A Nanobody on a Mycobacterial Peptidase S1 Domain: Substitutions at the Interface

The target was a peptidase S1 domain-containing protein from Mycobacteriaceae, a family of chymotrypsin-like serine peptidases. The surface covered by the binder was mixed. Asp100, Asp102 and Glu215 gave it an acidic side, and Glu69 and Arg70 lay in a loop near His66. Pro187, Ile189 and Pro191 offered nonpolar contacts, as did Val217 and Trp223 on a strand that also carried Arg216.

Target sequence: MEKPVWVTAPWTGKVNENKAGDQFGGTPVPGITIAQANGESSPSRCTLGAAVRTAEGAPAFITAGHCDERPGNQLWLYPSADISGVDTVHLPKPYTDVTDTDGKPDPDTGVVNDSALVPLSGLNPAATVIASRYRIAGMLTATAAKELAPKTPICFDGAVSGVRCGVVTGDTGGVLGFSREPGAPAPFISPGDSGAPVFVLDSQGRAALVGLLSERVGEGIGWASYLDSALSKMNAAVFLDSKVAPFKGVDFSRRTVG

The binder was a nanobody. Residues are numbered sequentially along each chain shown, not by an antibody scheme.

Starting binder sequence: QVQLQESGGGLVQAGGSLRLSCAASGHTDSIRNMGWFRQAPGKEREFVGAIRLKTGSTSYADSVKDRFTISRDNAKNTVYLEMNNLKPEDTAVYYCAAARFRLLLTLLPSDVDYWGQGTQVTVSS

In silico complex, binder last:
């Protein structure tokens, strides 16, 4: 099979706080807000990344490890853009399997670790579809992700920013760098986008996962931690969408279900 | 409610050094990042540098890199800006800033939850 050509997609625009949809929801899907209780302070809000099967065979979502600001605290979803806290869907467990090297590569592996699991009791079929549109058909190996050519189109789906694409700048210190396109509005990434799925798209709209949004640098640069490396560390696998043919070839990780 | 109090501003000759302090008080347990912005007359407020309070990791604007150093004293809830080799273009009001989000290596003004009142730094030639 020939290698896919990775393409860009139009920016969906920042999420309007008065709208319900794929950036908020009471059912776990990629790209929606997840919140952690922070005592009397405002909750810590991040983005759900991707549905995974844990080493124990259980369903979960993966997000950024730095989202776990208060270990052991309650997690919830917002069923709508009303983030007042009156209407929430509580999740059964706190973050687990949390790793956060604070933007510094692990000396043994050379990659930054920034991941956490959100344990779940089950998944709905939409859990493998980004922004109700881009079906997850694979994940790049960490090697293939590191070797993405500069200027390759690459996207994320952040709970604040929506679906937004830029271009690869390359591996830097154990994360994958990517930047907004010239002339695109700044800032490229907003607080709350942490843990967003970072992915490449083919011309058919199939998504291959690359990483989790870990850091913003300045107004125009993002860093993604490598998803394949995170799943390898925790012996987990990402769920693929059942309605699209999976990507095949040496660039695609075998840490998949489906 | 968090209050930020800057100190240490003043007049200094070009090539000189100055140390600013910012003490945080009130409900400080939610603050993840602190940093410094500056605003010259007629210009927009610009990022100078920031520090993550938990880890001490720092970031700096290109214009001040290698000349300015940010440090912290968590026991005193205080962040410092050591400014060396000062230039006339460093003349500005310097503002302490605090944010509840850890994600940010570079703070934008819209990310800041709490501002200090500002302290004037003037670098004469």
């Amino acid at each position: 099979m020939e290698k896919p050509v990775w393409v860009t997609a139009p920016w969906t625009g920042k999420v309007n706080e008065n709208k319900a949809g794929d950036q908020f929801g009471g059912t776990p899907v990629p790209g929606i807000t997840i919140a952690q209780a922070n005592g009397e302070s405002s909750p810590s809000r991040c983005t759900l990344g991707a549905a995974v099967r844990t080493a124990e065979g259980a369903p979960a979502f993966i997000t950024a490890g730095h989202c776990d600001e208060r270990p052991g605290n309650q997690l919830w979803l917002y069923p709508s853009a009303d983030i007042s806290g009156v209407d929430t869907v509580h999740l059964p467990k706190p973050y687990t399997d949390v790793t956060d090297t604070d933007g510094k590569p692990d000396p043994d592996t050379g990659v930054v670790n920034d991941s956490a699991l959100v344990p779940l009791s089950g998944l709905n079929p939409a859990a493998t579809v980004i922004a109700s549109r881009y079906r997850i058909a694979g994940m790049l190996t960490a090697t293939a992700a590191k070797e993405l050519a500069p200027k390759t189109p690459i996207c994320f789906d952040g709970a604040v920013s929506g679906v937004r694409c830029g271009v690869v700048t390359g591996d830097t210190g154990g994360v994958l760098g990517f930047s907004r396109e010239p002339g695109a509005p700044a800032p490229f990434i907003s607080p709350g986008d942490s843990g967003a799925p970072v992915f490449v798209l083919d011309s058919q709209g199939r998504a291959a996962l690359v990483g989790l949004l870990s850091e913003r640098v300045g107004e125009g640069i993002g860093w993604a931690s490598y998803l394949d490396s995170a799943l390898s560390k925790m012996n987990a696998a990402v769920f693929l969408d059942s309605k699209v043919a999976p990507f095949k070839g040496v660039d695609f990780s075998r840490r998949t279900v489906g | 409610q968090v209050q930020l109090q800057e100190s240490g501003g003043g007049l200094v000759q070009a090539g000189g050094s100055l140390r600013l302090s910012c003490a945080a008080s009130g409900h400080t347990d939610s603050i993840r990042n602190m940093g410094w912005f500056r605003q010259a007359p007629g210009k927009e407020r610009e990022f100078v540098g920031a520090i993550r309070l938990k880890t001490g990791s720092t970031s700096y604007a290109d214009s001040v890199k290698d000349r300015f150093t940010i440090s912290r004293d968590n026991a005193k809830n205080t962040v410092y800006l050591e400014m060396n080799n000062l230039k006339p273009e460093d003349t500005a009001v310097y503002y302490c800033a605090a944010a509840r989000f850890r994600l940010l290596l570079t703070l934008l003004p819209s990310d800041v939850d709490y501002w200090g009142q500002g302290t004037q730094v003037t670098v004469s030639s």

At the start, Arg52 in CDR2 and Arg102 in CDR3 faced the target's acids, Arg32 in CDR1 paired with Glu69, and a run of CDR3 residues lay along the proline-rich loop and the strand. Structures and outcomes alike were computed; nothing here was measured. Each trial was compared with the parent sequence, meaning the best design up to that point.

1. Trial 1 was Ser57→Arg/Phe101→Trp. With both present, the binder's hold on the target was predicted to tighten by a large margin. Ser57, in CDR2, had hydrogen-bonded to target Asp102. Arg57 hydrogen-bonded to the backbone of Asp102 and added salt bridges to Asp102 and Glu215. Trp101, in CDR3, stayed against Pro191 as Phe101 had. The new positive charge probably suited this acidic patch, though the two substitutions were not separated. Both were carried into the parent sequence.

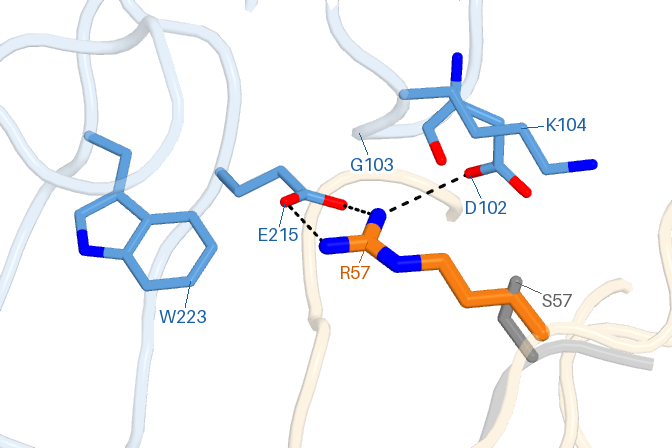
Close-up of Ser57→Arg, with the old side chain in gray, the new one in orange, and target residues Asp102, Gly103, Lys104, Glu215 and Trp223 in blue. In every panel, a dashed line is a polar contact in that particular model; some don't hold up in repeat predictions, and the text doesn't count them.

2. Trial 2 was Asp29→Phe/Thr106→Val. With this pair, the binder was predicted to rank far below the parent sequence. Asp29, in CDR1, had formed a salt bridge with target Arg70, and Phe29 made only slight contact there. Thr106, in CDR3, had hydrogen-bonded to the backbone of Gly218; Val106 still packed against Gly218 but lost that bond. A nonpolar side chain cannot replace either polar contact, which may explain the fall. The parent sequence was unchanged.

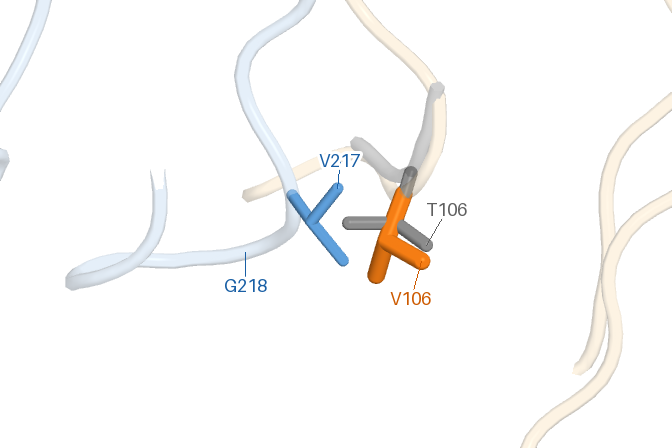
Close-up of Thr106→Val, with target residues Val217 and Gly218.

3. Trial 3 was Leu105→Val alone. Its modelled effect on binding, judged against the parent sequence, was a plain improvement. Leu105, in CDR3, had paired backbone to backbone with target Arg216 and packed on Val217 and Trp223. Val105 kept all of this and also packed on Glu215 and Arg216. Nearby, Leu103 gained Ile189 and Arg216, while Arg57 lost its hydrogen bond to the Asp102 backbone and Leu104 lost its packing on Pro191. The smaller side chain perhaps fitted the strand more closely. Val105 joined the parent sequence.

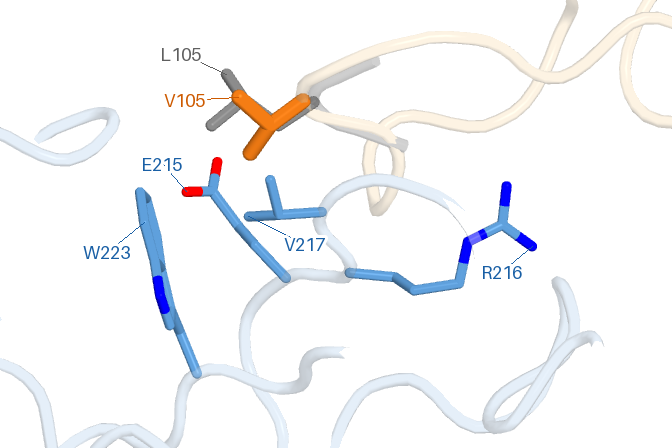
Close-up of Leu105→Val, with target residues Glu215, Arg216, Val217 and Trp223.

4. Trial 4 was Arg32→Lys/Trp101→Leu. Making this pair of changes sent predicted binding sharply down. Arg32 had packed on target Glu69 and formed a salt bridge with it, despite sitting close to the like-charged Arg70. Lys32 kept the positive charge but scarcely reached Glu69. Leu101 still packed on Pro191, without an aromatic ring. Arg57 also lost its salt bridge with Asp102, and Leu103 its contact with Ile189. The missing Glu69 salt bridge probably contributed, but the pair leaves the shares unknown. Neither change was kept.

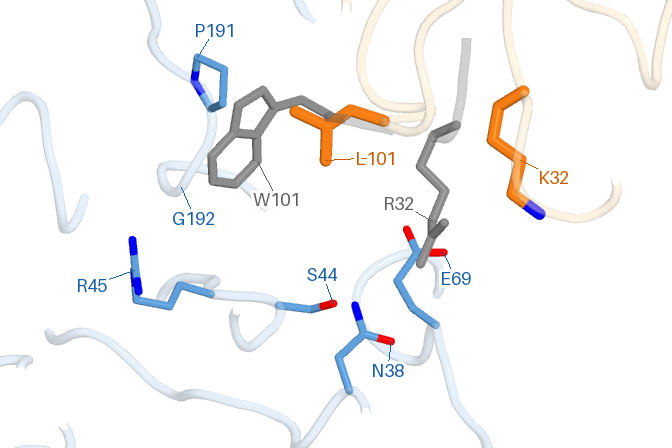
Close-up of Arg32→Lys and Trp101→Leu, with target residues Asn38, Ser44, Arg45, Glu69, Pro191 and Gly192.

5. Trial 5 was Asp29→Asn alone. Versus the parent sequence, it was predicted to bind about equally well. In the parent, the backbone of Asp29 had hydrogen-bonded to target Arg70, whereas Asn29 kept no lasting contact with the target. Since the substitution also removed a negative charge, the result suggests that neither that charge nor this contact mattered much here. Asp29 stayed in the parent sequence.

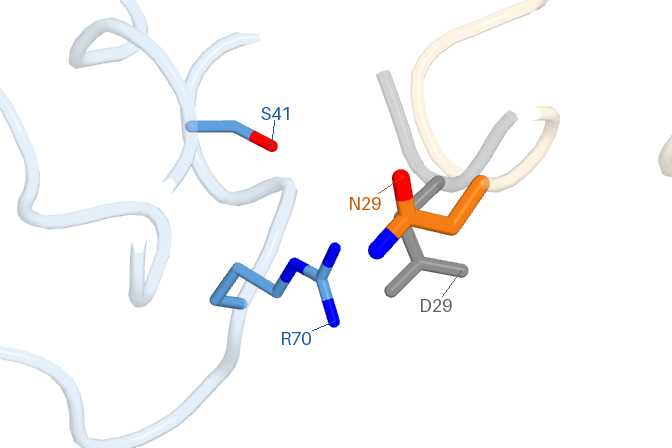
Close-up of Asp29→Asn, with target residues Ser41 and Arg70.

6. Trial 6 was Arg32→His/Thr106→Leu. This variant's predicted binding fell far short of the parent sequence. His32 still packed on target Glu69 and hydrogen-bonded to it, but the salt bridge was gone. Leu106 lost the hydrogen bond to the Gly218 backbone and found no stable replacement, and Val105 no longer packed on Trp223. Leucine's nonpolar side chain cannot make the lost hydrogen bond, a likely part of the cost alongside the weaker link to Glu69. The parent sequence stood.

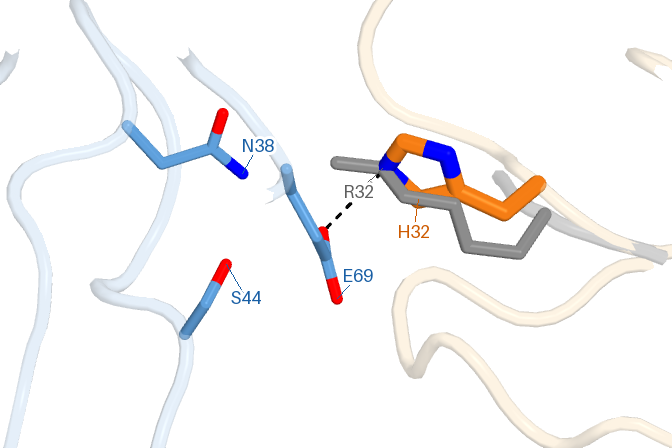
Close-up of Arg32→His, with target residues Asn38, Ser44 and Glu69.

7. Trial 7 was His27→Pro alone. With proline in place, the binder's hold was predicted to stay about the same. His27, in CDR1, had only brushed target Glu40, and Pro27 made no lasting contact. With so little there to lose, a neutral result is unsurprising. The parent sequence kept His27.

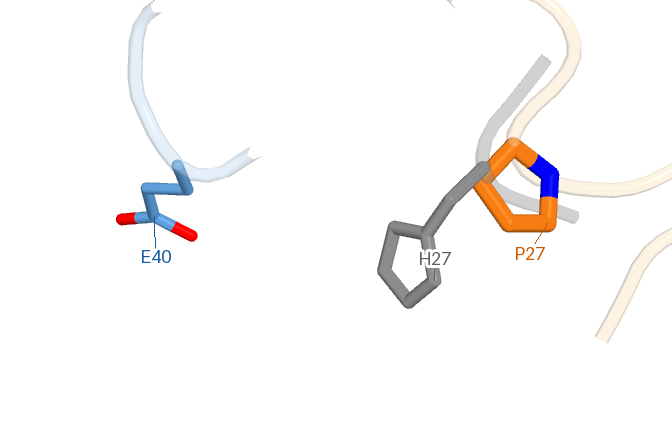
Close-up of His27→Pro, with target residue Glu40.

8. Trial 8 was Arg32→Gln/Asp111→Ser. With these two changes, the binder was expected to rank far below the parent sequence. Arg32 had held target Glu69, and Asp111, in CDR3, had formed a salt bridge with Arg216. The model could not place the variant reliably, so its new contacts cannot be read. Both replacements are uncharged, however, so neither could rebuild its salt bridge, which probably hurt. Both original residues were retained.

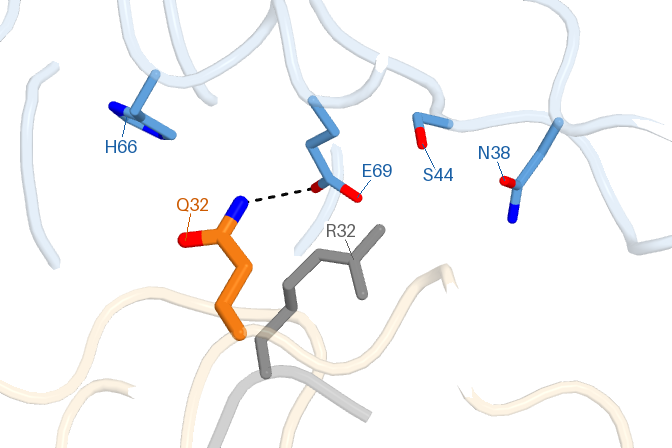
Close-up of Arg32→Gln, with target residues Asn38, Ser44, His66 and Glu69.

9. Trial 9 was Trp101→Lys/Val105→Phe. Its computed effect on binding was a large reduction relative to the parent sequence. Lys101 still packed on target Pro191. Phe105 kept the backbone pairing with Arg216 and the contacts with Val217 and Trp223, but no longer packed on Glu215 or Arg216. Elsewhere, Arg102 lost its salt bridge with Glu215 and Leu103 its contact with Ile189, while Arg52 gained packing on Asp102. Phenylalanine may have been too bulky for this stretch of strand, although Lys101 could equally be responsible. Neither was carried forward.

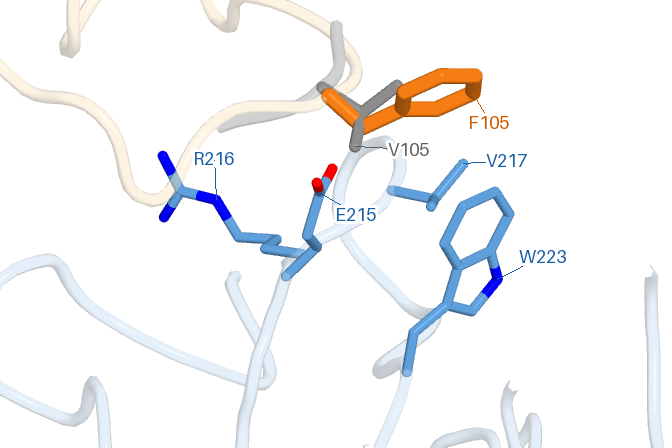
Close-up of Val105→Phe, with target residues Glu215, Arg216, Val217 and Trp223.

10. Trial 10 was Leu104→Met/Thr106→Arg. Putting both into the binder drove predicted binding far down. Leu104, in CDR3, had touched target Pro191 and Arg216 only lightly, and Met104 did much the same, adding a light contact with Glu215. Arg106 packed on Gly218 but lost threonine's hydrogen bond to its backbone. Leu103 also lost Ile189. The lost hydrogen bond is one plausible reason, though the pair does not isolate it. The parent sequence was unchanged.

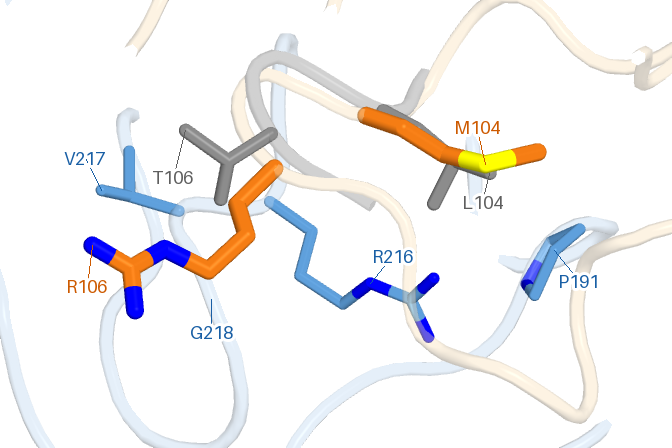
Close-up of Thr106→Arg and Leu104→Met, with target residues Pro191, Arg216, Val217 and Gly218.

11. Trial 11 was Leu103→Pro alone. Versus the parent sequence, it was predicted to bind far worse. Leu103, in CDR3, had packed on target Ile189, Ser194, Glu215 and Arg216 and paired backbone to backbone with Arg216. Pro103 lost all of these and packed on His66 instead. Val105 lost its own backbone pairing with Arg216 and its contact with Val217, and Arg102 its salt bridge with Glu215. The fall probably reflects this wide loss of contacts along the strand. Leu103 stayed.

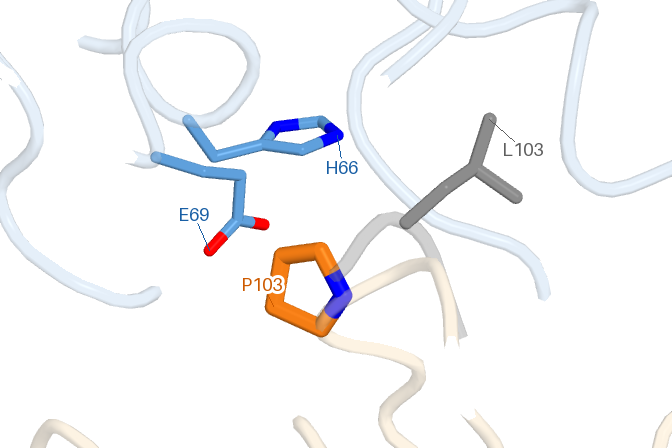
Close-up of Leu103→Pro, with the old binder laid onto the new pose and target residues His66 and Glu69.

12. Trial 12 was Ser30→Pro/Leu104→Phe. The variant's predicted binding ran level with the parent sequence. Ser30, in CDR1, had made faint contact with target Asn38 and Ser41, and Pro30 kept none of it. Phe104 packed on Pro191 and Arg216, which Leu104 had barely met. Arg52 and Arg102 gained packing on Asp102, while Leu103 lost Ser194. These contacts do not explain why the added packing brought no overall gain. Neither substitution was adopted.

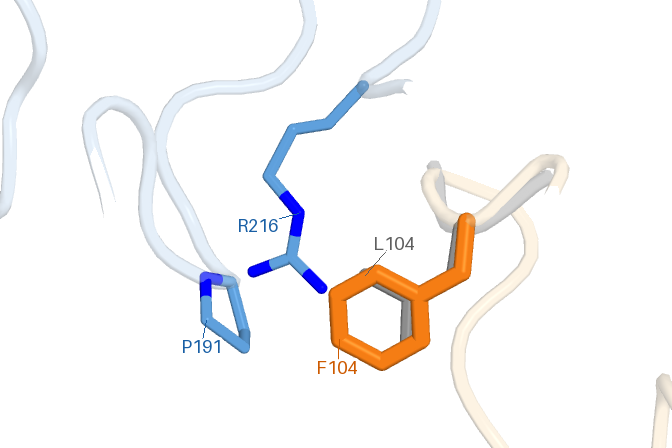
Close-up of Leu104→Phe, with target residues Pro191 and Arg216.

13. Trial 13 was Leu103→Ala alone. With alanine there, the binder's hold was predicted to loosen, a plain loss. Ala103 kept the backbone pairing with target Arg216 but gave up packing on Ile189, Ser194, Glu215 and Arg216, touching His66 instead. Leu104 gained packing on Arg216. Alanine's small side chain probably could not fill the space leucine had occupied. The parent sequence retained Leu103.

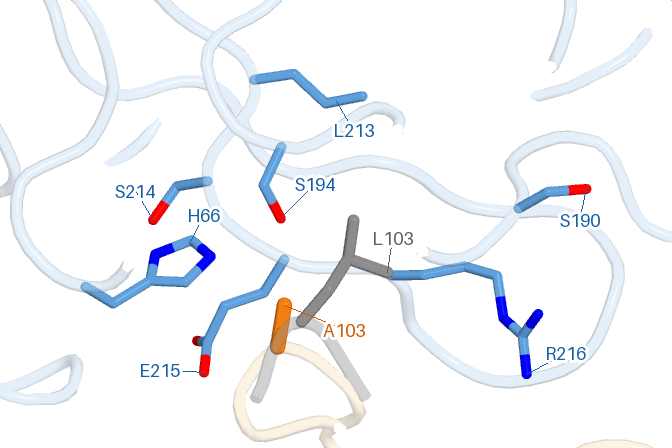
Close-up of Leu103→Ala, with target residues His66, Ser190, Ser194, Leu213, Ser214, Glu215 and Arg216.

14. Trial 14 was Asp29→Pro/Arg52→His. With this pair, the binder was predicted to rank far below the parent sequence. Arg52, in CDR2, had formed salt bridges with target Asp102 and Glu215, and the backbone of Asp29 had hydrogen-bonded to Arg70. The variant's placement was too uncertain to show what replaced them. Histidine carries a positive charge less dependably than arginine, so weaker pairing with the acids is a reasonable suspicion, not an isolated cause. Both changes were dropped.

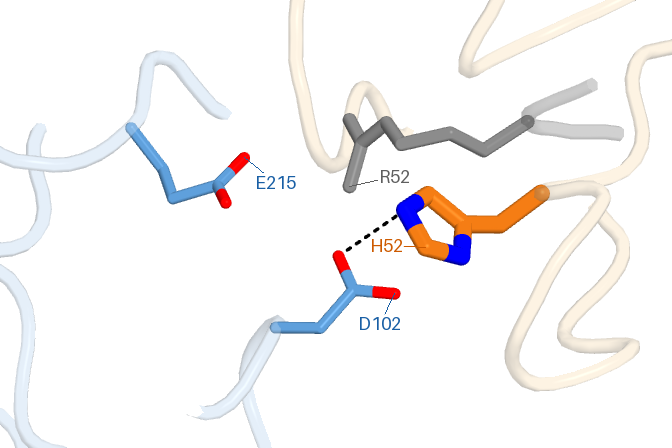
Close-up of Arg52→His, with target residues Asp102 and Glu215.

15. Trial 15 was Arg100→Asn/Val105→Ile. Its modelled effect on binding was a large reduction against the parent sequence. Arg100, in CDR3, had only grazed target Ser42, and Asn100 made no lasting contact. Ile105 kept the backbone pairing with Arg216 and packed on Glu215, Val217 and Trp223, losing only its packing on Arg216. Arg102 lost its salt bridge with Glu215, and Leu103 its contact with Ile189. The changes at the two substituted positions look too small to explain so large a fall. The parent sequence stood.

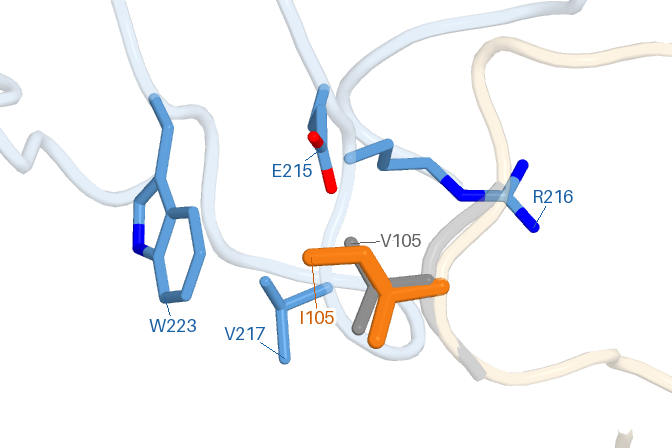
Close-up of Val105→Ile, with target residues Glu215, Arg216, Val217 and Trp223.

16. Trial 16 was Ser30→His/Arg32→Gly. Introducing both lowered predicted binding greatly. His30 gained packing and a hydrogen bond with target Ser41, but Gly32 left Glu69 without a partner. Farther away, Arg57 lost its salt bridge with Asp102, Arg102 its salt bridge with Glu215, and Leu103 its contact with Ile189. Glycine has no side chain with which to hold Glu69, and the new contact at Ser41 evidently did not compensate. Neither change was kept.

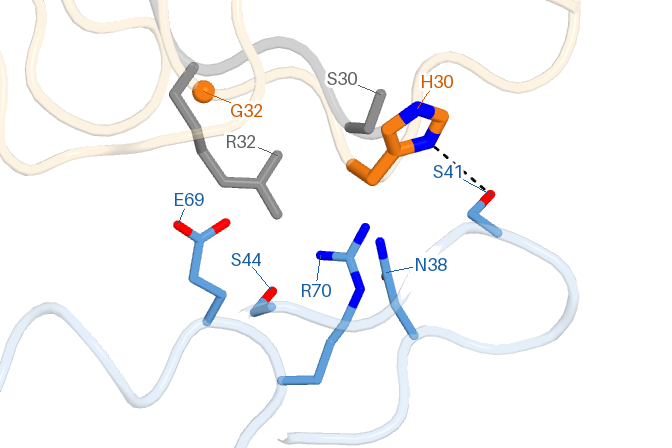
Close-up of Ser30→His and Arg32→Gly, with target residues Asn38, Ser41, Ser44, Glu69 and Arg70.

17. Trial 17 was Trp101→Phe/Leu104→Tyr. Versus the parent sequence, the pair was predicted to bind better, by a plain margin. Phe101, the residue present at the start, still packed on target Pro191. Tyr104 packed on Pro191 and Arg216, where Leu104 had made only light contact. Leu103 gained Ser190 and Pro191 but lost Ser194, and Leu108 lost Arg216. Tyrosine's larger aromatic side chain may have helped, but Phe104 had gained the same packing without a predicted benefit, so the cause remains open. Both substitutions were carried forward.

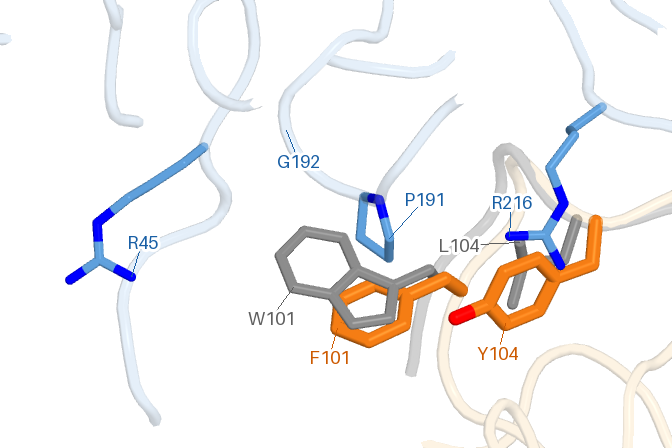
Close-up of Leu104→Tyr and Trp101→Phe, with target residues Arg45, Pro191, Gly192 and Arg216.

The variant from Trial 17 was the best design overall, predicted to bind far better than the starting binder. It differed from the start by Ser57→Arg, Leu104→Tyr and Leu105→Val.

Final binder sequence: QVQLQESGGGLVQAGGSLRLSCAASGHTDSIRNMGWFRQAPGKEREFVGAIRLKTGRTSYADSVKDRFTISRDNAKNTVYLEMNNLKPEDTAVYYCAAARFRLYVTLLPSDVDYWGQGTQVTVSS

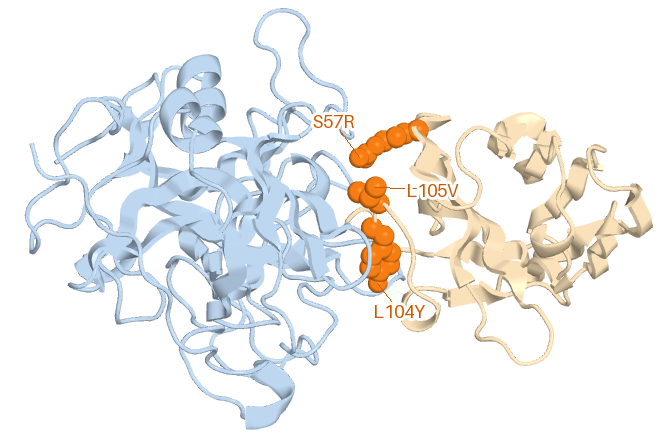
The whole final complex, with the target in pale blue, the binder in pale orange, and the side chains that differ from the start as orange spheres.

What this target wants from a binder

The predictions favored positive charge opposite the target's acids. In the final model, Arg52, Arg57 and Arg102 met Asp102 and Glu215, with Arg102 also reaching Asp100, while Arg32 held Glu69. Lysine, histidine, glutamine and glycine at position 32 all came with large predicted losses, but always beside a second substitution. Arg102 itself was never varied.

Along the strand, the clearest evidence came from single substitutions. Position 103 favored leucine over alanine or proline, and position 105 favored valine over leucine. Isoleucine and phenylalanine at 105 appeared only in weaker pairs. Position 106 seemed to want threonine, whose side chain reached the Gly218 backbone; valine, leucine and arginine there all accompanied large losses, again in pairs.

Against Pro191, an aromatic residue at 101 appeared in every improved design, while leucine and lysine appeared only in weaker ones. Tyrosine at 104 is a promising but unisolated choice. Asp111, facing Arg216, is best kept until it is tested alone.

The edge of CDR1 was more forgiving: His27→Pro and Asp29→Asn were each predicted to be neutral. The predictions therefore favor leaving the arginines, Leu103 and Thr106 in place, avoiding bulk at 105, and exploring the periphery first.